# A minibinder for a phage tail terminator-like protein

The target is a phage tail terminator-like protein from Pseudomonadota, or possibly one domain of it.

Target sequence: MSEASIDRALEAAAVAALGPAFTGRIAAEGFAFTPPSSSPWAQLTHLRAGADVASLGAGGMDEHVGVFQIDVNVPESGGNPRATLLQHADQLRGYFVAGRRFAHSNQSVRVTRADVSQIRRVDGWQRVSVSVRYSAFSTRPEV

Starting binder: SEALRRRLRAIFEAGQRGHAEGGTAAHLAELQLEALEQYANGANDPDPDFNPEVRRYARELAERLREIFRRHQ

Predicted starting complex, target first:
């Protein structure tokens, strides 16, 4: 299923991009997660925008677009939470450069851009979001 | 580089630990294996500091982790 493969490719890329600072502290959709008390953690949210016909007929292609959002959280009580967040955001943007592809099975996903949000406070955390915009093409089965 | 090798090793070790724990941790462990395979394929990294030696290391770690997963399923 193309949507499952797109999701898997982006999830795996996000885990790799976050790196060892976030080992065991990544909240994935559909899994129970308890934020740590005083360590950085991340949350992954896949915002699908839909699939459109890119070419007609059996054996044609559909284009899937969406946003894979990575929320990075650091404690407010840290030494310099703003600088820490921006370092993580730069690392994520550097991983998700426009044109870069990630694959799972026979499905490729292309990054079209990555954007960094405003920094905001949430429940004792400082948070920034990196929104990875992507497109992916899938082939409809022959009939 | 040595920093990238340490990152790849950390990904492997997180996958190994998560697989042994089961549940939510096992899902994250499968993503760690997928991430090692993405590094090993090289197609996902236009960074000029990413080189054949790093790809081989990522491939070796992915193969080891895949074997660990197969034995314990």
């Amino acid at each position: 299923m193309s949507e499952a493969s797109i999701d898997r490719a982006l999830e795996a890329a996000a885990v790799a991009a976050l790196g060892p600072a976030f080992t065991g502290r990544i909240a994935a959709e559909g899994f129970a997660f308890t934020p740590p008390s005083s360590s950085p953690w991340a949350q992954l949210t896949h915002l699908r925008a839909g699939a459109d016909v890119a070419s007609l007929g059996a054996g044609g292609m559909d284009e899937h677009v969406g946003v894979f959002q990575i929320d990075v959280n650091v404690p407010e009580s840290g030494g310099n939470p703003r600088a820490t967040l921006l370092q993580h955001a730069d690392q994520l943007r550097g991983y998700f450069v426009a044109g870069r592809r990630f694959a799972h099975s026979n499905q490729s996903v292309r990054v079209t851009r990555a954007d960094v949000s405003q920094i905001r406070r949430v429940d004792g955390w400082q948070r920034v979001s990196v929104s990875v915009r992507y497109s992916a093409f899938s082939t409809r089965p022959e009939v | 580089s040595e920093a990238l090798r340490r990152r790849l090793r950390a990904i492997f070790e997180a996958g190994q630990r998560g697989h042994a724990e089961g549940g939510t941790a096992a899902h994250l462990a499968e993503l760690q294996l997928e991430a090692l395979e993405q590094y090993a394929n090289g197609a996902n990294d236009p960074d000029p500091d990413f080189n054949p030696e790093v790809r081989r290391y990522a491939r070796e770690l992915a193969e080891r982790l895949r074997e660990i997963f197969r034995r314990h399923q």

All structures and effects on binding described here come from computational prediction, not from laboratory measurement.

## The second helix and the loop beyond it

The first step pairs Q38→A in the binder's second helix with N44→D in the following loop, and is inferior to the starting design by the score. Neither design docks convincingly, so contacts cannot explain the difference. The start remains the incumbent, the best design so far.

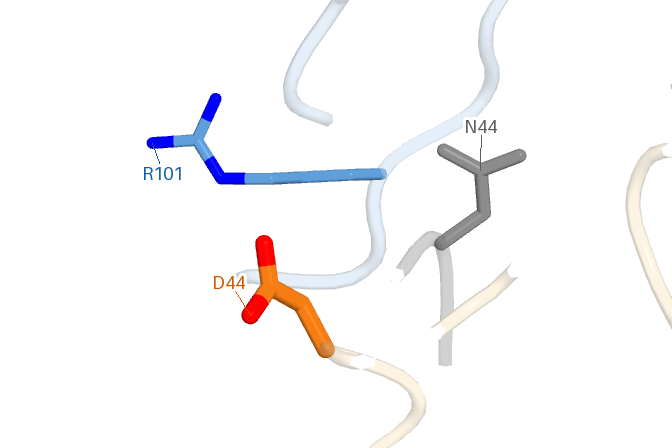
N44→D near target R101, with the old binder laid onto the new pose, the old side chain gray, the new one orange and the target blue. Dashes in these pictures mark polar contacts in a single prediction; the discussion ignores those that don't recur across predictions.

Next, Q32→M in the second helix is disfavored by the calculation. Trading a polar amide for a flexible hydrophobic chain leaves the binder's placement uncertain, and the swap is dropped.

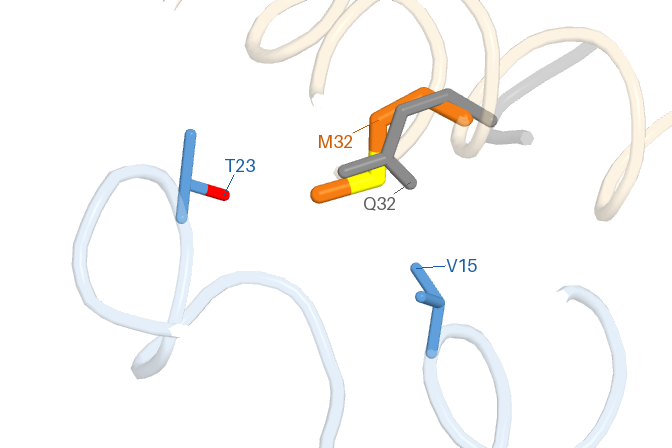
Q32→M with target V15 and T23.

E34→Y and A35→F, made together on the same helix, are inferior by the score. Aromatic rings offer more surface to bury, but these two produce no reliable docking, and neither is kept.

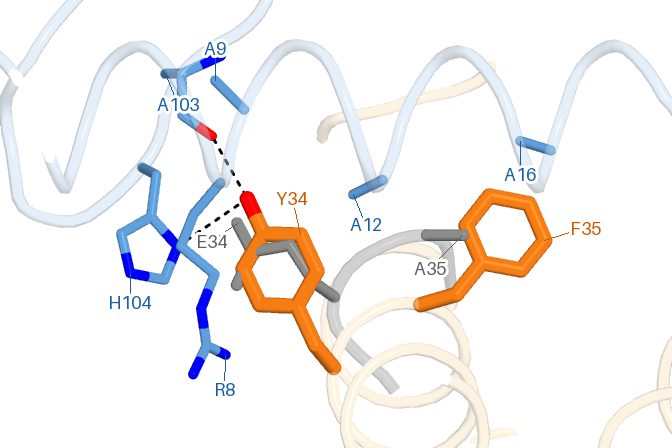
E34→Y and A35→F with target R8, A12 and H104.

The calculation favors Q32→Y combined with the loop swap D45→E, and this design becomes the incumbent. The binder now has a well-defined place on the target. Its Y32 rests against V15 on a target helix, while its E45 grazes target R100 and R101. A broad ring suits a hydrophobic valine, and a longer acid may reach toward the arginines, but this step alone cannot divide the credit.

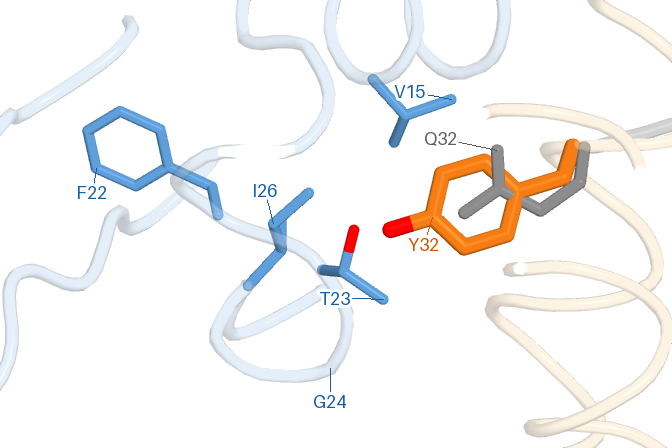
Q32→Y with target V15, F22 and I26.

I11→M in the first helix, with L31→Y in the second, is far inferior by the score. In the incumbent, I11 meets target A16, and L31 lies against target R8, E11 and V15. After the swaps, the docking becomes uncertain. Longer or bulkier side chains may fit poorly against this target helix, though either swap could be responsible.

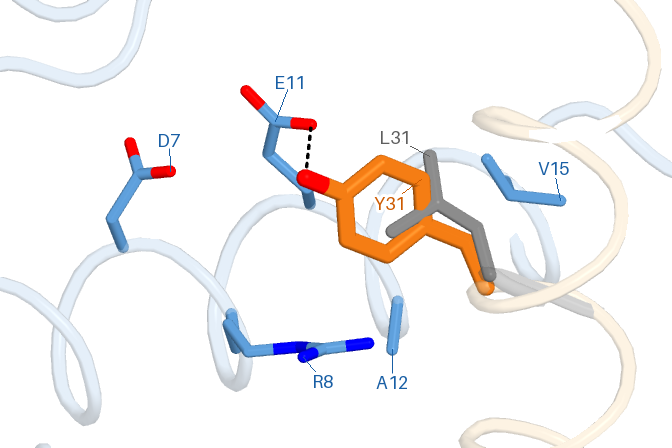
L31→Y with target R8, E11 and V15.

Q38→I is strongly disfavored by the calculation. The binder's glutamine hydrogen-bonds to the backbone of target A9 and A103, bridging a helix and a strand, and also leans on target F102. The isoleucine side chain cannot make such bonds, which probably explains why the variant finds no dependable placement.

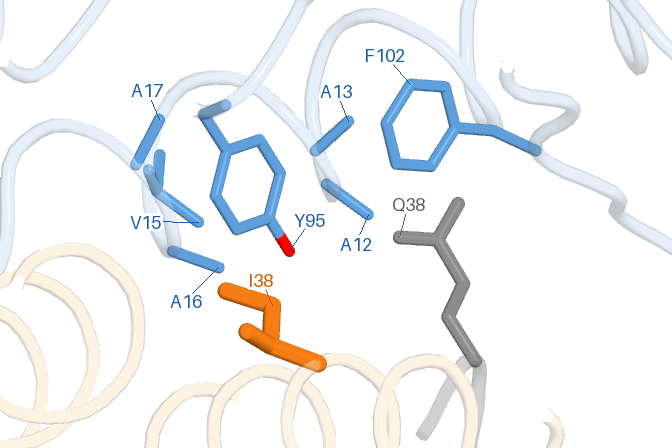
Q38→I, laid onto the earlier design's pose, with target A12, Y95 and F102.

## The near end of the second helix and its neighbors

H27→Y is about level with the incumbent by the score and is not adopted. The binder's histidine lies against target F31. Tyrosine keeps that contact, adds packing with target E11 and A28, and hydrogen-bonds to E11. Elsewhere, binder T24 comes against target F31, but binder Y39 loses its hydrogen bond to target Y95. The gains and the loss may offset each other.

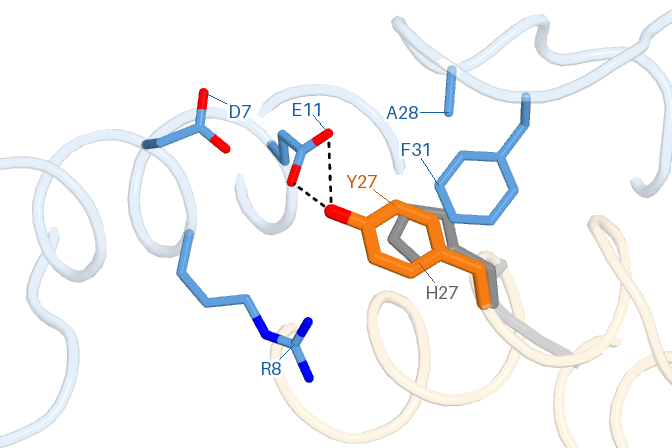
H27→Y with target E11, A28 and F31.

By the score, Y32→M is far inferior. The ring that covers target V15 is removed, and the docking is no longer dependable even though binder E45 remains. This isolates the tyrosine as important. Since neither glutamine nor methionine supports a settled complex, the site seems to need a broad, rigid side chain more than hydrophobicity alone.

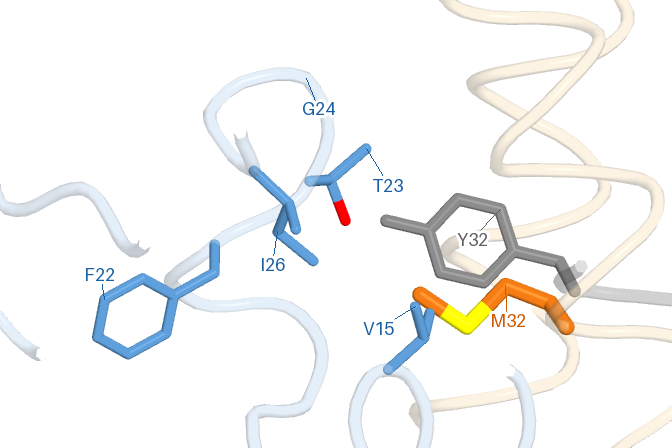
Y32→M with target V15, F22 and I26.

The calculation disfavors L28→Q. The binder's leucine nestles against G24 and I26 in a target loop. Glutamine still touches I26 and adds a hydrogen bond to its backbone, but gives up G24. The new bond apparently does not repay the lost nonpolar packing and the cost of stripping water from an amide.

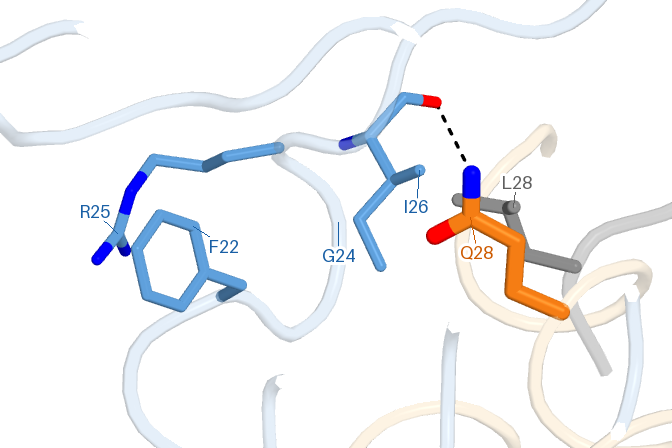
L28→Q with target G24 and I26.

L28→A together with the loop swap P46→L is inferior by the score. The binder's placement becomes doubtful. Alanine is probably too short to cover target G24 and I26, whereas binder P46 has no lasting target contact to lose. Removing a proline can still loosen a loop, so neither swap can take the blame alone.

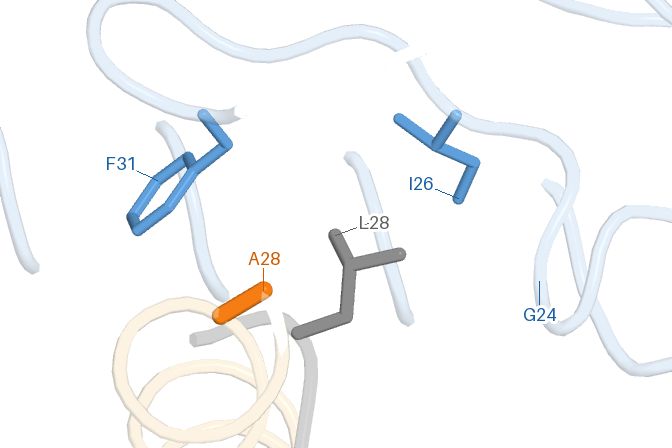
L28→A with target G24, I26 and F31.

T24→N, early in the second helix, is far superior by the score and joins the incumbent. Threonine hydrogen-bonds to the backbone of target A32. Asparagine instead bonds to the backbone of target I26 and A28 and sits against target F31. Its amide reaches farther and has separate donor and acceptor groups, which seem well matched to this stretch of loop. Binder H27 also gains a hydrogen bond to target E11, while binder A14 loses its packing with target T23.

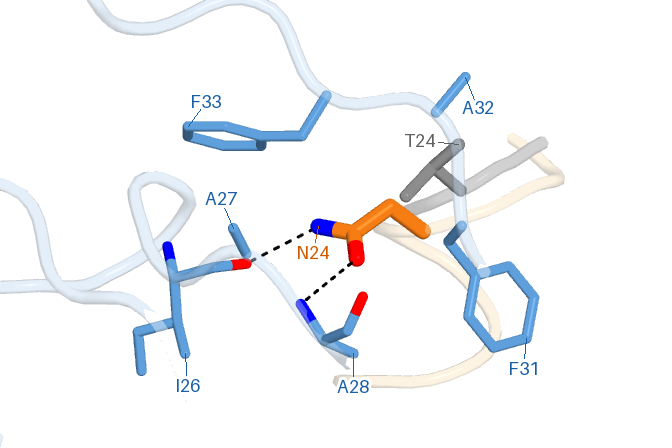
T24→N with target I26, A28, F31 and A32.

## The target's strands and the binder's first helix

A14→S in the first helix and N44→V in the loop are jointly favored by the calculation, and both are carried forward. Where alanine only brushes target T23, serine presses against it and adds a hydrogen bond. Binder N44 has no persistent partner, but valine offers a nonpolar surface to target F102.

The binder's loop also forms backbone-to-backbone hydrogen bonds, from A43 to target A103 and from E45 to target R101. Valine's preference for an extended backbone may encourage this strand-like pairing. Meanwhile, binder A35 replaces L31 against target A12, and binder Q38 loses its packing with target F102. Neither swap is tested alone, so the gain belongs to the pair.

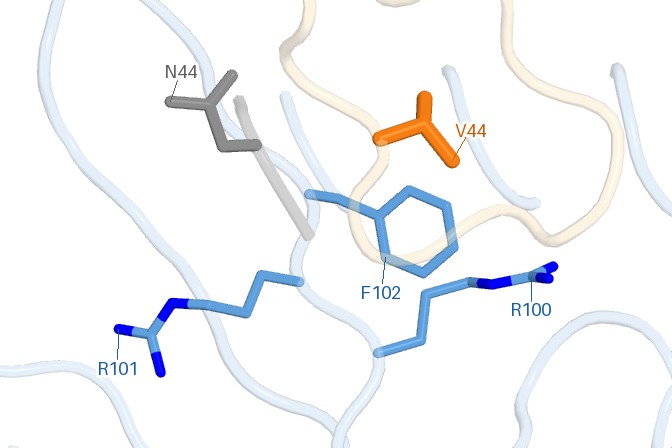
N44→V with target R100, R101 and F102, the old binder laid onto the new pose.

Farther along the loop, F50→L is superior by the score and is retained. Neither side chain stays in contact with the target, so direct contacts do not explain the result. Binder D47 does gain a salt bridge with target R100, suggesting an indirect effect on the loop's shape.

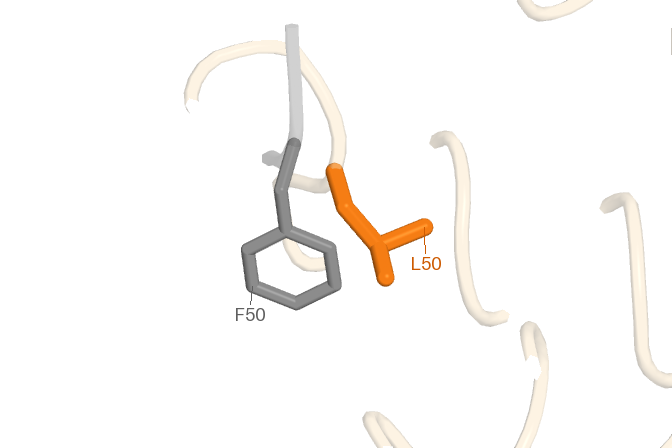
F50→L, with no target residue close enough to be drawn.

The calculation strongly disfavors Y32→M combined with A43→L. In the incumbent, Y32 covers target V15, and A43 both touches target A103 and pairs with its backbone. The variant cannot be placed reliably. Because Y32→M is already very damaging alone, this step says little about leucine at position 43.

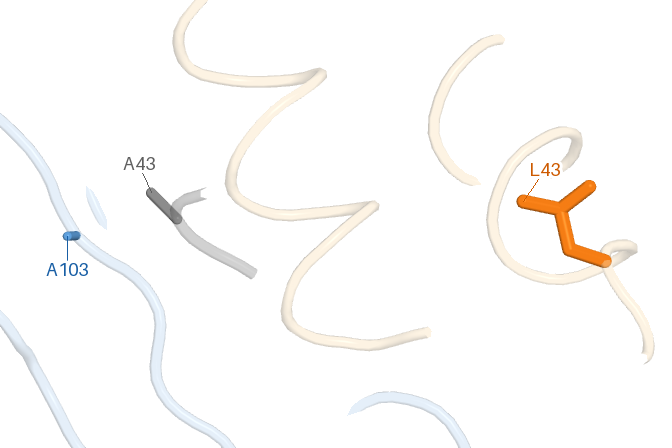
A43→L, laid onto the earlier design's pose, with target A103.

Q38→Y proves far inferior by the score. Tyrosine bonds to the backbone of target R101 and lies against target F102, but the glutamine's bridge between target A9 and A103 disappears. Binder A35 also leaves target A12, and binder A43 loses both its backbone bond and its packing with target A103. Taken with the isoleucine result, this suggests that the site needs a slim side chain ending in an amide.

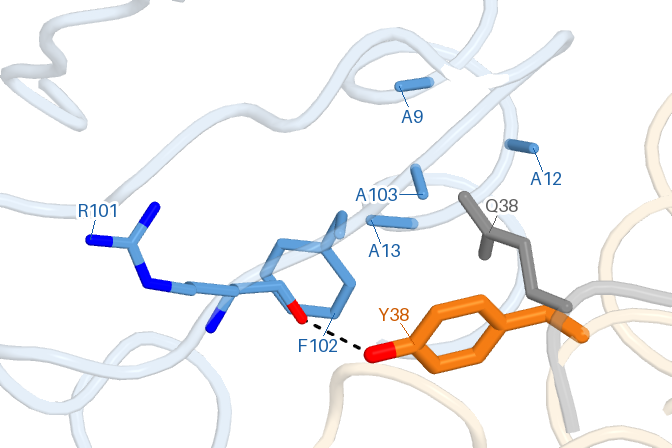
Q38→Y with target A9, R101, F102 and A103.

R7→E in the first helix is heavily disfavored by the calculation. The binder's arginine lies against target Y95, and with glutamate the docking becomes uncertain. A long, positively charged side chain generally suits an aromatic ring better than a shorter acid does, although the charge reversal could also disturb the binder itself.

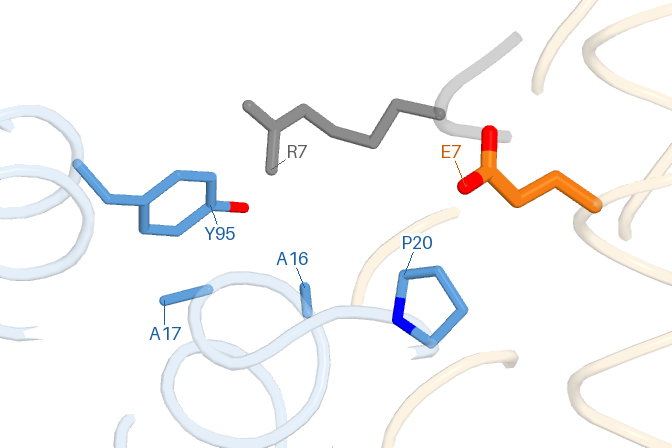
R7→E, laid onto the earlier design's pose, with target A16, P20 and Y95.

## The interface as a whole

The best design is the incumbent established by F50→L. It carries A14→S, T24→N, Q32→Y, N44→V, D45→E and F50→L, is far superior to the start by the score, and has a confidently predicted interface.

Final binder: SEALRRRLRAIFESGQRGHAEGGNAAHLAELYLEALEQYANGAVEPDPDLNPEVRRYARELAERLREIFRRHQ

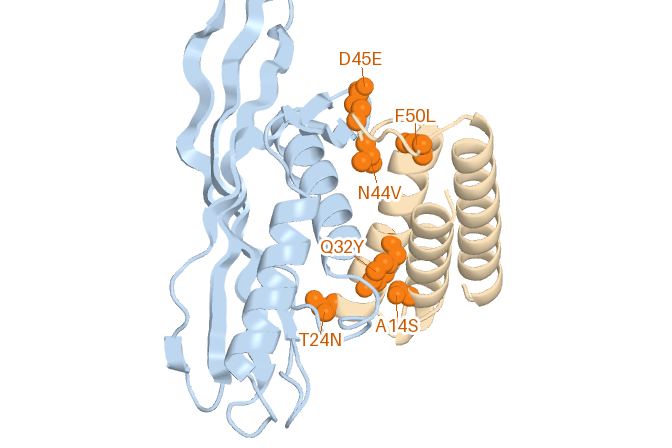
The whole final complex, with the target pale blue, the binder pale orange and the side chains that differ from the start as orange spheres.

The predictions favor a binder whose second helix carries the center of the interface. It presents an aromatic Y32 to target V15, with L31 alongside, and a nonpolar L28 to target I26. Amides on either side grip the target's backbone: binder N24 at I26 and A28, and binder Q38 at A9 and A103. Binder position 27 accepts either histidine or tyrosine against target F31.

On the first helix, the predictions favor keeping R7 against target Y95 and, as part of a paired swap, a small polar S14 at target T23. The preferred loop pairs its backbone with target R101 and A103, sets V44 against target F102, and offers the acidic D47 to target R100, perhaps helped by L50.

The swaps to avoid, all predicted to weaken binding, are methionine at binder position 32, isoleucine or tyrosine at 38, glutamine at 28 and glutamate at 7. Enlarging positions 11 and 31 together is also strongly disfavored. On this target, a new hydrogen bond appears to help most when the central packing and backbone bridges survive alongside it.